Improving a minibinder against a Haloarcula MaoC family dehydratase

This site on a MaoC family dehydratase from Haloarcula poses a polar problem. It offers strands and loops rich in acidic residues and glutamines, with few large hydrophobic side chains. A binder has to replace the water around these groups with well-placed partners of its own.

Target sequence: MKLYEDVSVGDVRQSDGYTVSKSEIVEFGEKYDPQPFHTDADAAKDSVFGGLVASGWQTAAICMRLNVQNSEDMATQAGVGVDDLRWHQPLQPGDTLRLRTEIIDKRPSDSDPSRGYITTRHEGLNQDDELVISYEATAMIRRETDE

Starting binder: SSYEKRIMNKEEVLEKIDELIEIAKELGYEEVVEALLKAKESVEKLPDDSKYKVITEPVVNAEEPIVKAKGPNGFKLHVVFPELNRAFAIRLIN

Here is the predicted structure of the unmutated complex.
Amino acid sequence: MKLYEDVSVGDVRQSDGYTVSKSEIVEFGEKYDPQPFHTDADAAKDSVFGGLVASGWQTAAICMRLNVQNSEDMATQAGVGVDDLRWHQPLQPGDTLRLRTEIIDKRPSDSDPSRGYITTRHEGLNQDDELVISYEATAMIRRETDE
Amino acid sequence: SSYEKRIMNKEEVLEKIDELIEIAKELGYEEVVEALLKAKESVEKLPDDSKYKVITEPVVNAEEPIVKAKGPNGFKLHVVFPELNRAFAIRLIN
């Protein structure tokens, strides 16, 4: 288990890929983001996207899944927030999303010596190595204690 | 993870596509085989000195086979085999 002291600014990780299906896109859209271009392939042809695309929120949720799987060795206690979320281009049915993370900041808690905060840049890349989504996530991580 | 990125020449890409065809045949994915044969024909028509970016990566929770392709000068091919938990992407880069 990696504690606050065991990670460094500049540490990079890459996840396995996640392939998004058409049915998955429609299901998420119908439940959470029911725009025609997320739920109806024929209507989507007339949109600015030219075809069915995943909700940006679905793309973010996939990144969260990939991050959890790619950081099971870290002593993460809670997510704190997300800054600077950008959707650069959509995911289409059959695209594969991969997550790259880089630790960009770490700081101890001022009020609790058993905790620290890690800020990580997250980049979701498609099968063509094109940037799809980016954001900075801050999480609380356990620290080594001397008593 | 065995994420791999390589630059391949035309001969190497044709061999890779033949490998993908054999996998699709063994798995019984007739539509994928047909799309891969078409992608192979597209590469055969591209310049002999063409170069391709090839990415192979593990995938989680793949449930159905995927094949997406474009030909010729914007050539790209993306294949996912759920039985292998693997994705392959090939893109012309010059």
């Amino acid at each position: 288990m990696k504690l606050y002291e065991d990670v460094s600014v500049g540490d990079v990780r890459q996840s396995d890929g996640y392939t998004v299906s058409k049915s998955e896109i429609v299901e998420f859209g119908e439940k959470y983001d029911p725009q025609p271009f997320h739920t109806d392939a024929d209507a989507a042809k007339d949109s600015v996207f030219g075809g069915l695309v995943a909700s940006g929120w679905q793309t973010a949720a996939i990144c969260m899944r990939l991050n959890v799987q790619n950081s099971e060795d870290m002593a993460t206690q809670a997510g704190v927030g997300v800054d600077d979320l950008r959707w650069h281009q959509p995911l289409q049915p059959g695209d594969t999303l991969r997550l790259r993370t880089e630790i960009i900041d770490k700081r101890p808690s001022d009020s609790d010596p058993s905790r620290g905060y890690i800020t990580t840049r997250h980049e979701g890349l498609n099968q063509d190595d094109e940037l799809v989504i980016s954001y900075e996530a801050t999480a609380m991580i356990r620290r080594e204690t001397d008593e | 993870s065995s994420y791999e990125k390589r630059i391949m020449n035309k001969e190497e890409v044709l061999e890779k596509i033949d490998e993908l065809i054999e996998i699709a045949k063994e798995l019984g994915y007739e539509e994928v085989v047909e799309a891969l044969l078409k992608a192979k024909e597209s590469v055969e028509k591209l310049p002999d000195d063409s170069k391709y970016k090839v990415i192979t990566e593990p995938v989680v929770n793949a449930e159905e086979p995927i094949v997406k392709a474009k030909g010729p000068n914007g050539f790209k091919l993306h294949v996912v085999f759920p039985e292998l938990n693997r994705a392959f992407a090939i893109r012309l880069i010059n």

All the structures and outcomes described here came from computer prediction, and none was measured.

In the starting model, binder residues P58 to V60 ran alongside target D16 to Y18, with backbone hydrogen bonds to target G17. Binder I66, K68 and H78 covered the target stretch from Q92 to T96, while binder K5, K53, K76 and R91 formed salt bridges with the acidic target loop from D128 to E130. Binder Y3 and E57 met target R98. Each variant was built on the current lead, initially this design, and compared with it. Changes always refer to binder residues.

1. N61->Q/V80->Q was predicted to bind more weakly than the starting design. In a binder loop, N61 had only grazed target Y18 and R65, whereas Q61 lay against Y18 and made a backbone hydrogen bond with target T19. Q80, on the binder's fourth strand, also hydrogen-bonded to T19. However, binder V60 lost contact with Y18, and binder E63, while gaining a bond to target S21, came close to the like charge of target E24. The new bonds may not have repaid the cost of burying polar groups, and the variant was dropped.

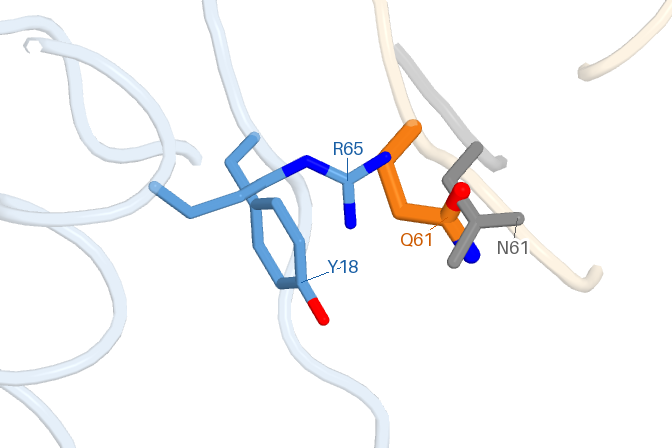
N61->Q near target Y18 and R65, with the old side chain in gray, the new one in orange and target residues in blue. Throughout, dashed lines are the polar contacts of just the one model drawn; the text follows the consensus of the predictions, so the two can differ.

2. Y3->F/H78->T was predicted to bind much more weakly, and the model could not place it reliably. Y3, on the first strand, had rested against target R98. H78, on the fourth, had hydrogen-bonded to target T96 and the backbone of G94 while touching D95 and Q127. Threonine is probably too short to span these residues, and phenylalanine lacks tyrosine's hydroxyl, but either change could have been responsible. Both were discarded.

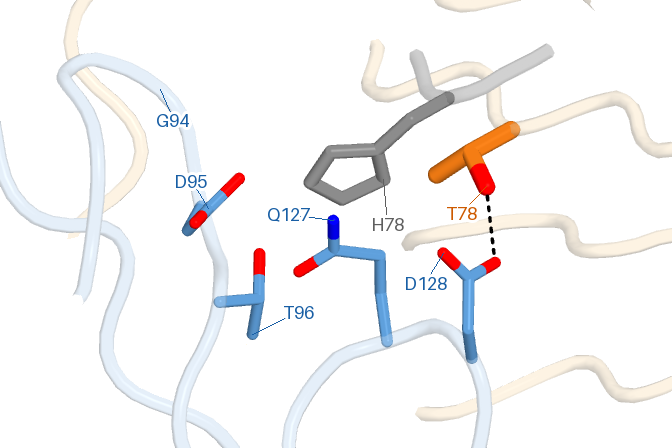
H78->T with target G94, D95, T96, Q127 and D128.

3. E57->P/A89->P left predicted binding about the same. On the second strand, P57 still touched target R98 but could not form the glutamate's salt bridge. On the fifth, P89 sat against target Q127 as alanine had. Binder S1 gained a backbone bond with target Q14, while binder R91 lost its salt bridge to target E130. Gains and losses may have cancelled, and the starting design remained the current lead.

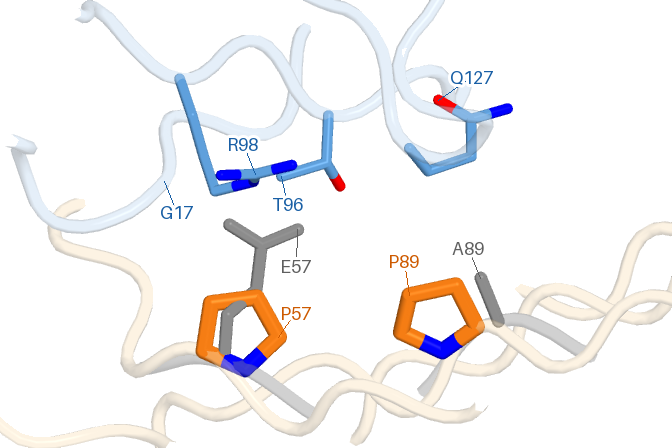
E57->P/A89->P with target G17, T96, R98 and Q127.

4. V59->N/E64->Y weakened predicted binding. Neither residue at loop position 64 held a lasting contact with the target. V59 had lain against target G17, but N59 took over P58's role, touching target D16 and pairing with the backbone of G17, while binder V60 moved on to target T19. This suggests that the segment slipped by one residue into a less favorable alignment. The variant was set aside.

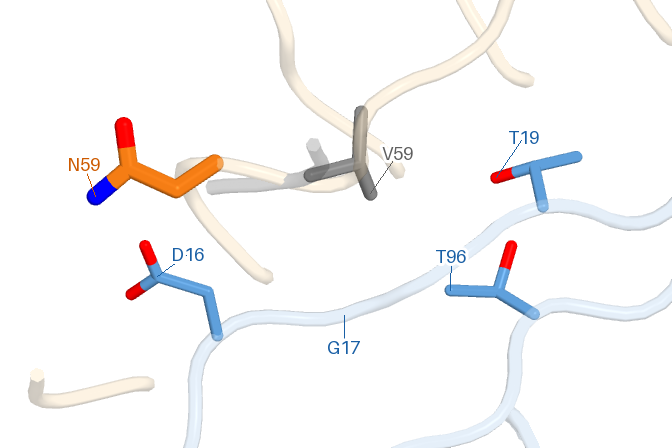
V59->N with target D16, G17, T19 and T96.

5. N61->W/A89->N was predicted to bind more tightly. Where N61 had made only glancing contact, W61 lay against target Y18 and R65, hydrogen-bonded to Y18 and paired with the backbone of target T19. A broad indole ring suits both an aromatic neighbor and the flat face of an arginine. N89 kept alanine's contact with target Q127 and added a hydrogen bond to D128. Either change could have supplied the gain, which came despite loss of the salt bridge from binder E57 and the approach of binder E63 to target E24. This variant became the current lead.

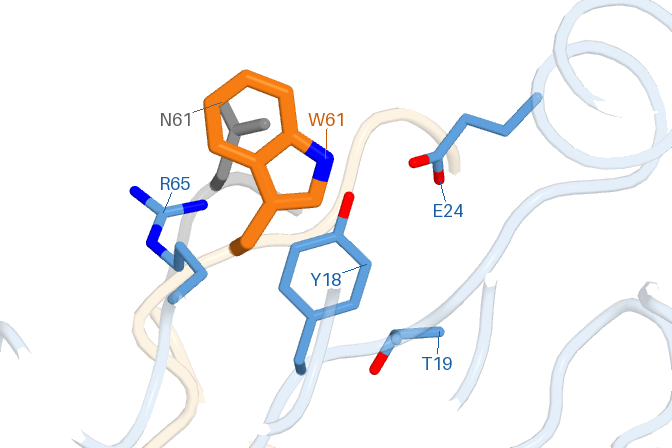
N61->W with target Y18, T19, E24 and R65.

6. With E63->P/K68->R, predicted binding was weaker than for the new lead. Proline removed the loop's like-charge encounter with target E24, but also its hydrogen bond to target S21. On the third strand, R68 reproduced lysine's bonds to target Q92 and the P93 backbone and its salt bridge with D95, yet no longer fitted against G94. The lost bond, a stiffer loop or the bulkier cation could explain the decline. Neither change was kept.

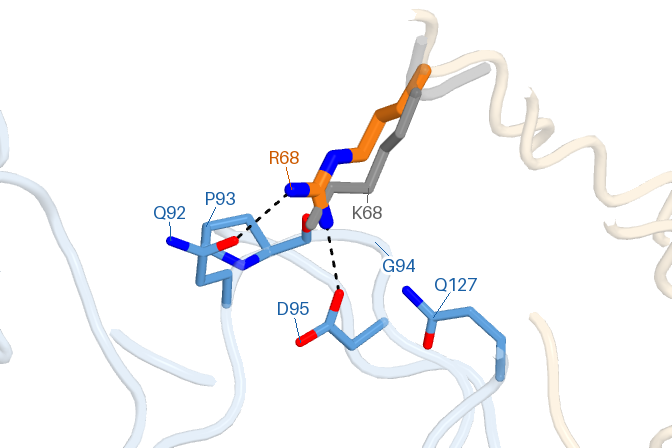
K68->R with target Q92, P93, G94, D95 and Q127.

7. For I66->N/R91->M, the prediction was much weaker binding. N66 still touched target G94, although with a polar group in place of a hydrophobic one. R91, on the fifth strand, had lain against target D128 and hydrogen-bonded to its backbone. M91 made no persistent contact, and binder N89 lost its hold on target Q127 and D128 too. Removing a cationic hydrogen-bond donor plausibly loosened this side of the interface, though N66 may have contributed. The lead was unchanged.

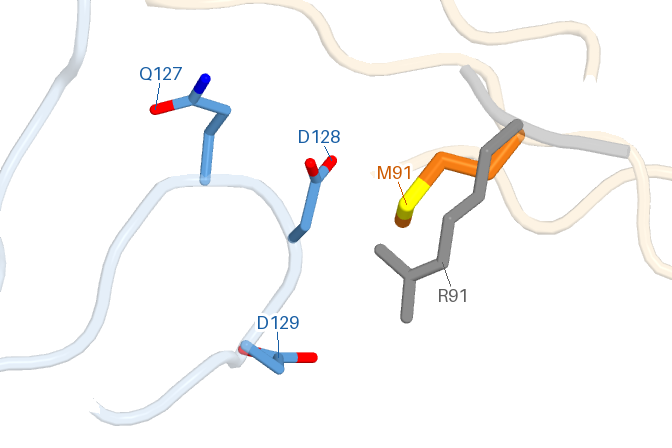
R91->M with target Q127, D128 and D129.

8. K76->F/R91->Y was predicted to bind far more weakly, with no dependable arrangement of the complex. Both original residues had engaged target D128, K76 through a salt bridge from the fourth strand. Aromatic rings offer no charge compensation to an exposed acidic loop, which is a likely reason for the result. The pair was rejected.

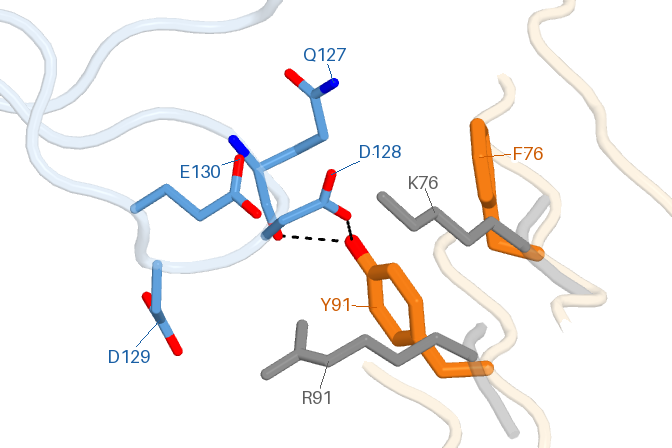
K76->F/R91->Y with target Q127, D128, D129 and E130.

9. K68->F/A87->G also gave much weaker predicted binding and an uncertain placement. Phenylalanine could supply none of lysine's polar bonds to target Q92, P93 and D95. A87 had only brushed target T96, but glycine there may have destabilized the binder's fifth strand. The two effects could not be separated, and neither change went forward.

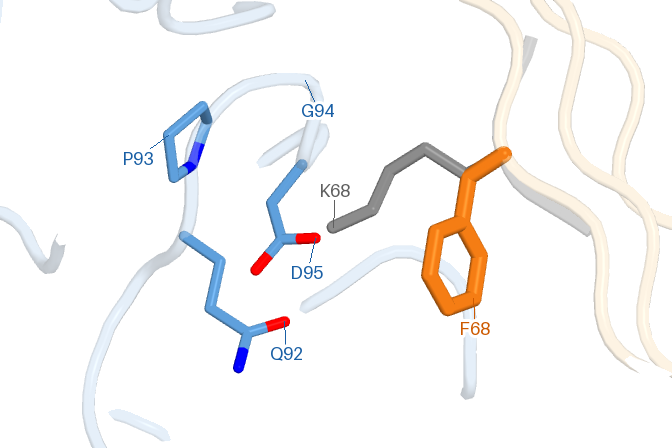
K68->F, overlaid on the earlier design's pose, with target Q92, P93, G94 and D95.

10. Tighter binding was predicted for P58->S/V60->T. Both new residues preserved their predecessors' contact with target D16 and backbone hydrogen bonds with G17. Threonine, branched like valine but bearing a hydroxyl, added a hydrogen bond to Q69 on a target helix, and binder E57 regained its salt bridge with target R98. Adding a polar partner without disturbing the backbone pairing may explain the gain, although serine's share is unknown. This became the current lead.

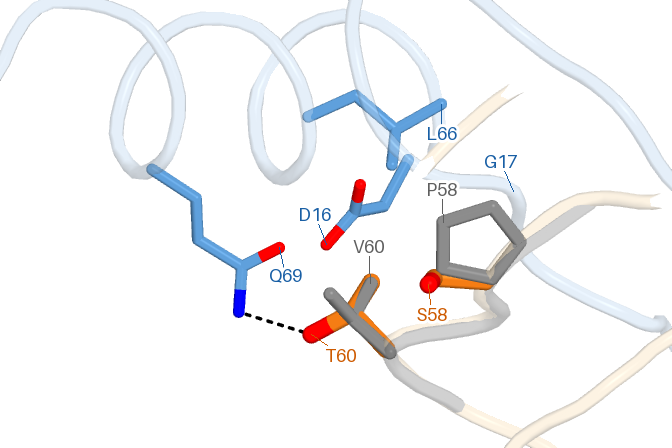
P58->S/V60->T with target D16, G17, L66 and Q69.

11. A62->Y/R91->T was predicted to bind much more weakly. The large tyrosine in the binder loop merely skimmed target T19, as alanine had. T91 hydrogen-bonded to target D128 but no longer lay against it, and binder K53 lost its salt bridge with target D129. Every variant that replaced R91 fared far worse, which suggests a need for its length and charge, although each carried a second change. The lead stayed as it was.

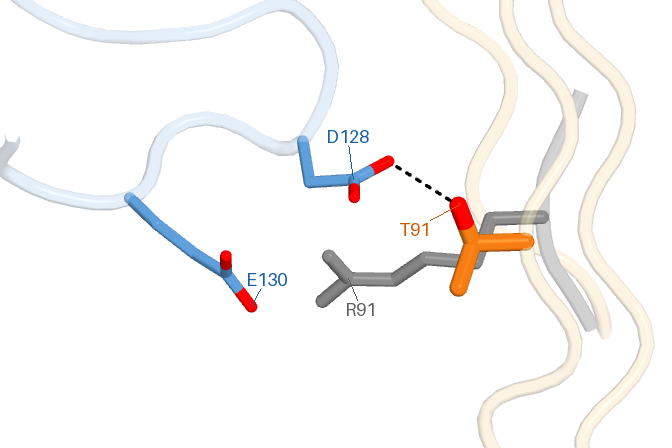
R91->T with target D128 and E130.

12. S58->L/V59->M was predicted to bind more weakly. L58 left target D16 and G17 for R98, and M59 took over the contact with D16 and the backbone pairing with G17. Salt bridges from binder K53 and E57 disappeared. The slip resembled that seen with N59, hinting that a beta-branched residue at 59 helps hold the alignment. The variant was not retained.

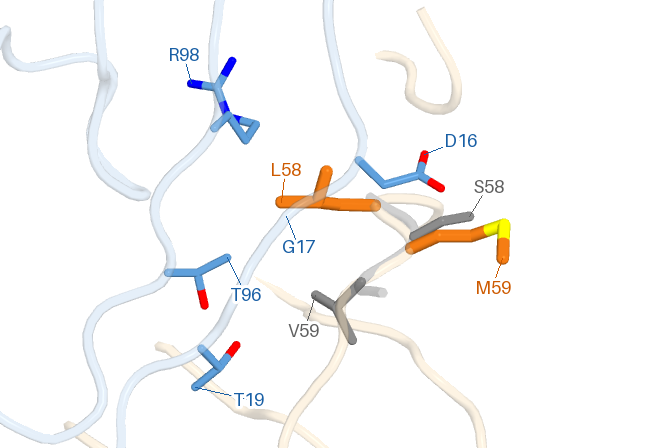
S58->L/V59->M with target D16, G17, T19, T96 and R98.

13. Y3->D/N89->H sharply weakened predicted binding. D3 gave up tyrosine's contact with target R98, and nearby binder K5 lost its salt bridge to target D129. H89 still touched target Q127 but lacked asparagine's hydrogen bond to D128. Since earlier designs managed without that bond, the lost ring and the added negative charge near the acidic loop are plausible culprits, though this remains an inference. Both changes were dropped.

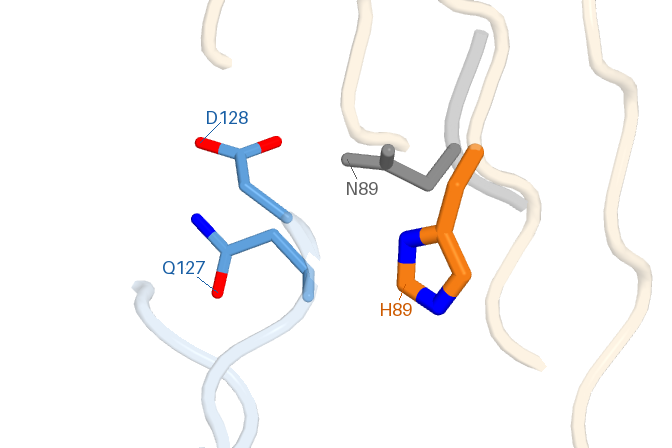
N89->H with target Q127 and D128.

14. S2->N/E57->Q was predicted to bind more tightly. Near the binder's N terminus, N2 only grazed target D16, like the serine before it. Q57 gave up the salt bridge with target R98 and made just faint contact with G17, T96, R98 and Q127. These contacts do not explain the gain, although removing a negative charge may suit so acidic a target. The variant became the current lead.

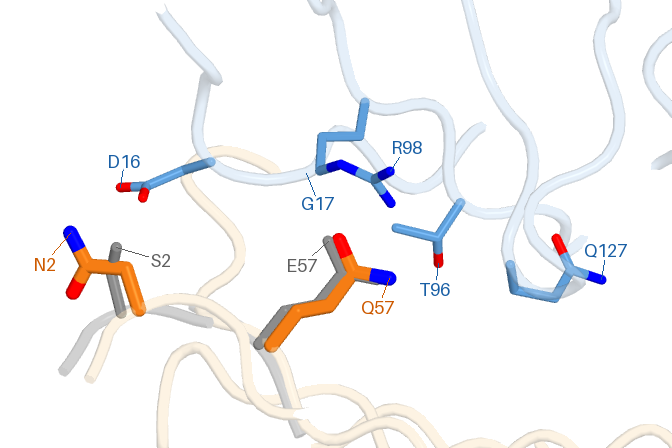
S2->N/E57->Q with target D16, G17, T96, R98 and Q127.

15. V59->I/E63->Q made no clear difference to predicted binding. I59, beta-branched like valine, stayed against target G17. Q63 kept the hydrogen bond to target S21 and touched E24 without a like charge. Any benefit may have been offset as binder W61 lost contact with target R65 and binder S58 with target D16. The current lead was kept.

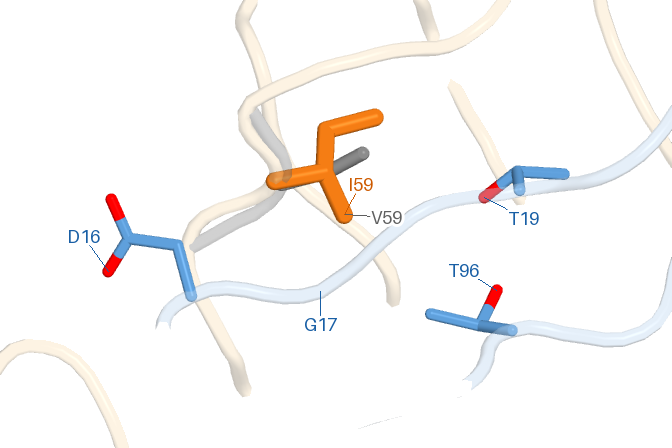
V59->I with target D16, G17, T19 and T96.

The best design overall was variant 14, carrying S2->N/E57->Q/P58->S/V60->T/N61->W/A89->N. It was predicted to bind much more tightly than the starting design, with a confidently modelled interface.

Final binder: SNYEKRIMNKEEVLEKIDELIEIAKELGYEEVVEALLKAKESVEKLPDDSKYKVITQSVTWAEEPIVKAKGPNGFKLHVVFPELNRAFNIRLIN

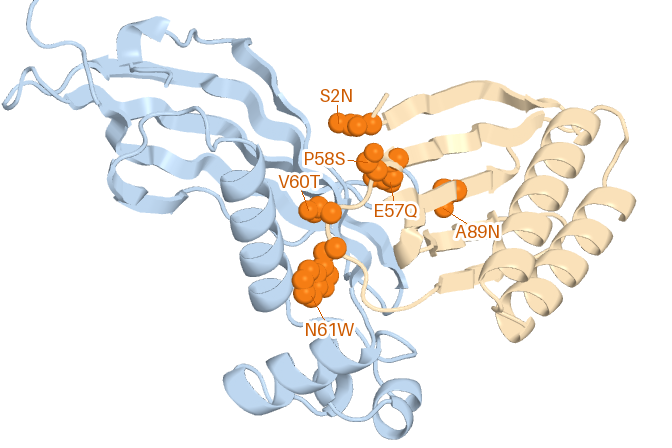
The final complex, with the target in pale blue, the binder in pale orange and side chains that differ from the start as orange spheres.

Because changes came in pairs, the preferences of individual positions remain inferences. The predictions favor a binder whose residues 58 to 61 pair with the target backbone at G17 and T19. That segment did best with a small residue at 58, a beta-branched one at 59, threonine at 60 reaching target Q69, and tryptophan at 61 against target Y18 and R65. Along target Q92 to T96, they favor keeping binder I66, K68 and H78. The acidic target loop appears to want cations at binder positions 5, 76 and 91, with asparagine at 89 as an added donor. Near target R98, tyrosine at binder position 3 seems worth keeping, whereas the salt bridge from position 57 appears dispensable. The predictions argue against trading the interface cations for neutral or aromatic residues, shortening H78, shifting the backbone alignment, or adding bulk where it finds no partner.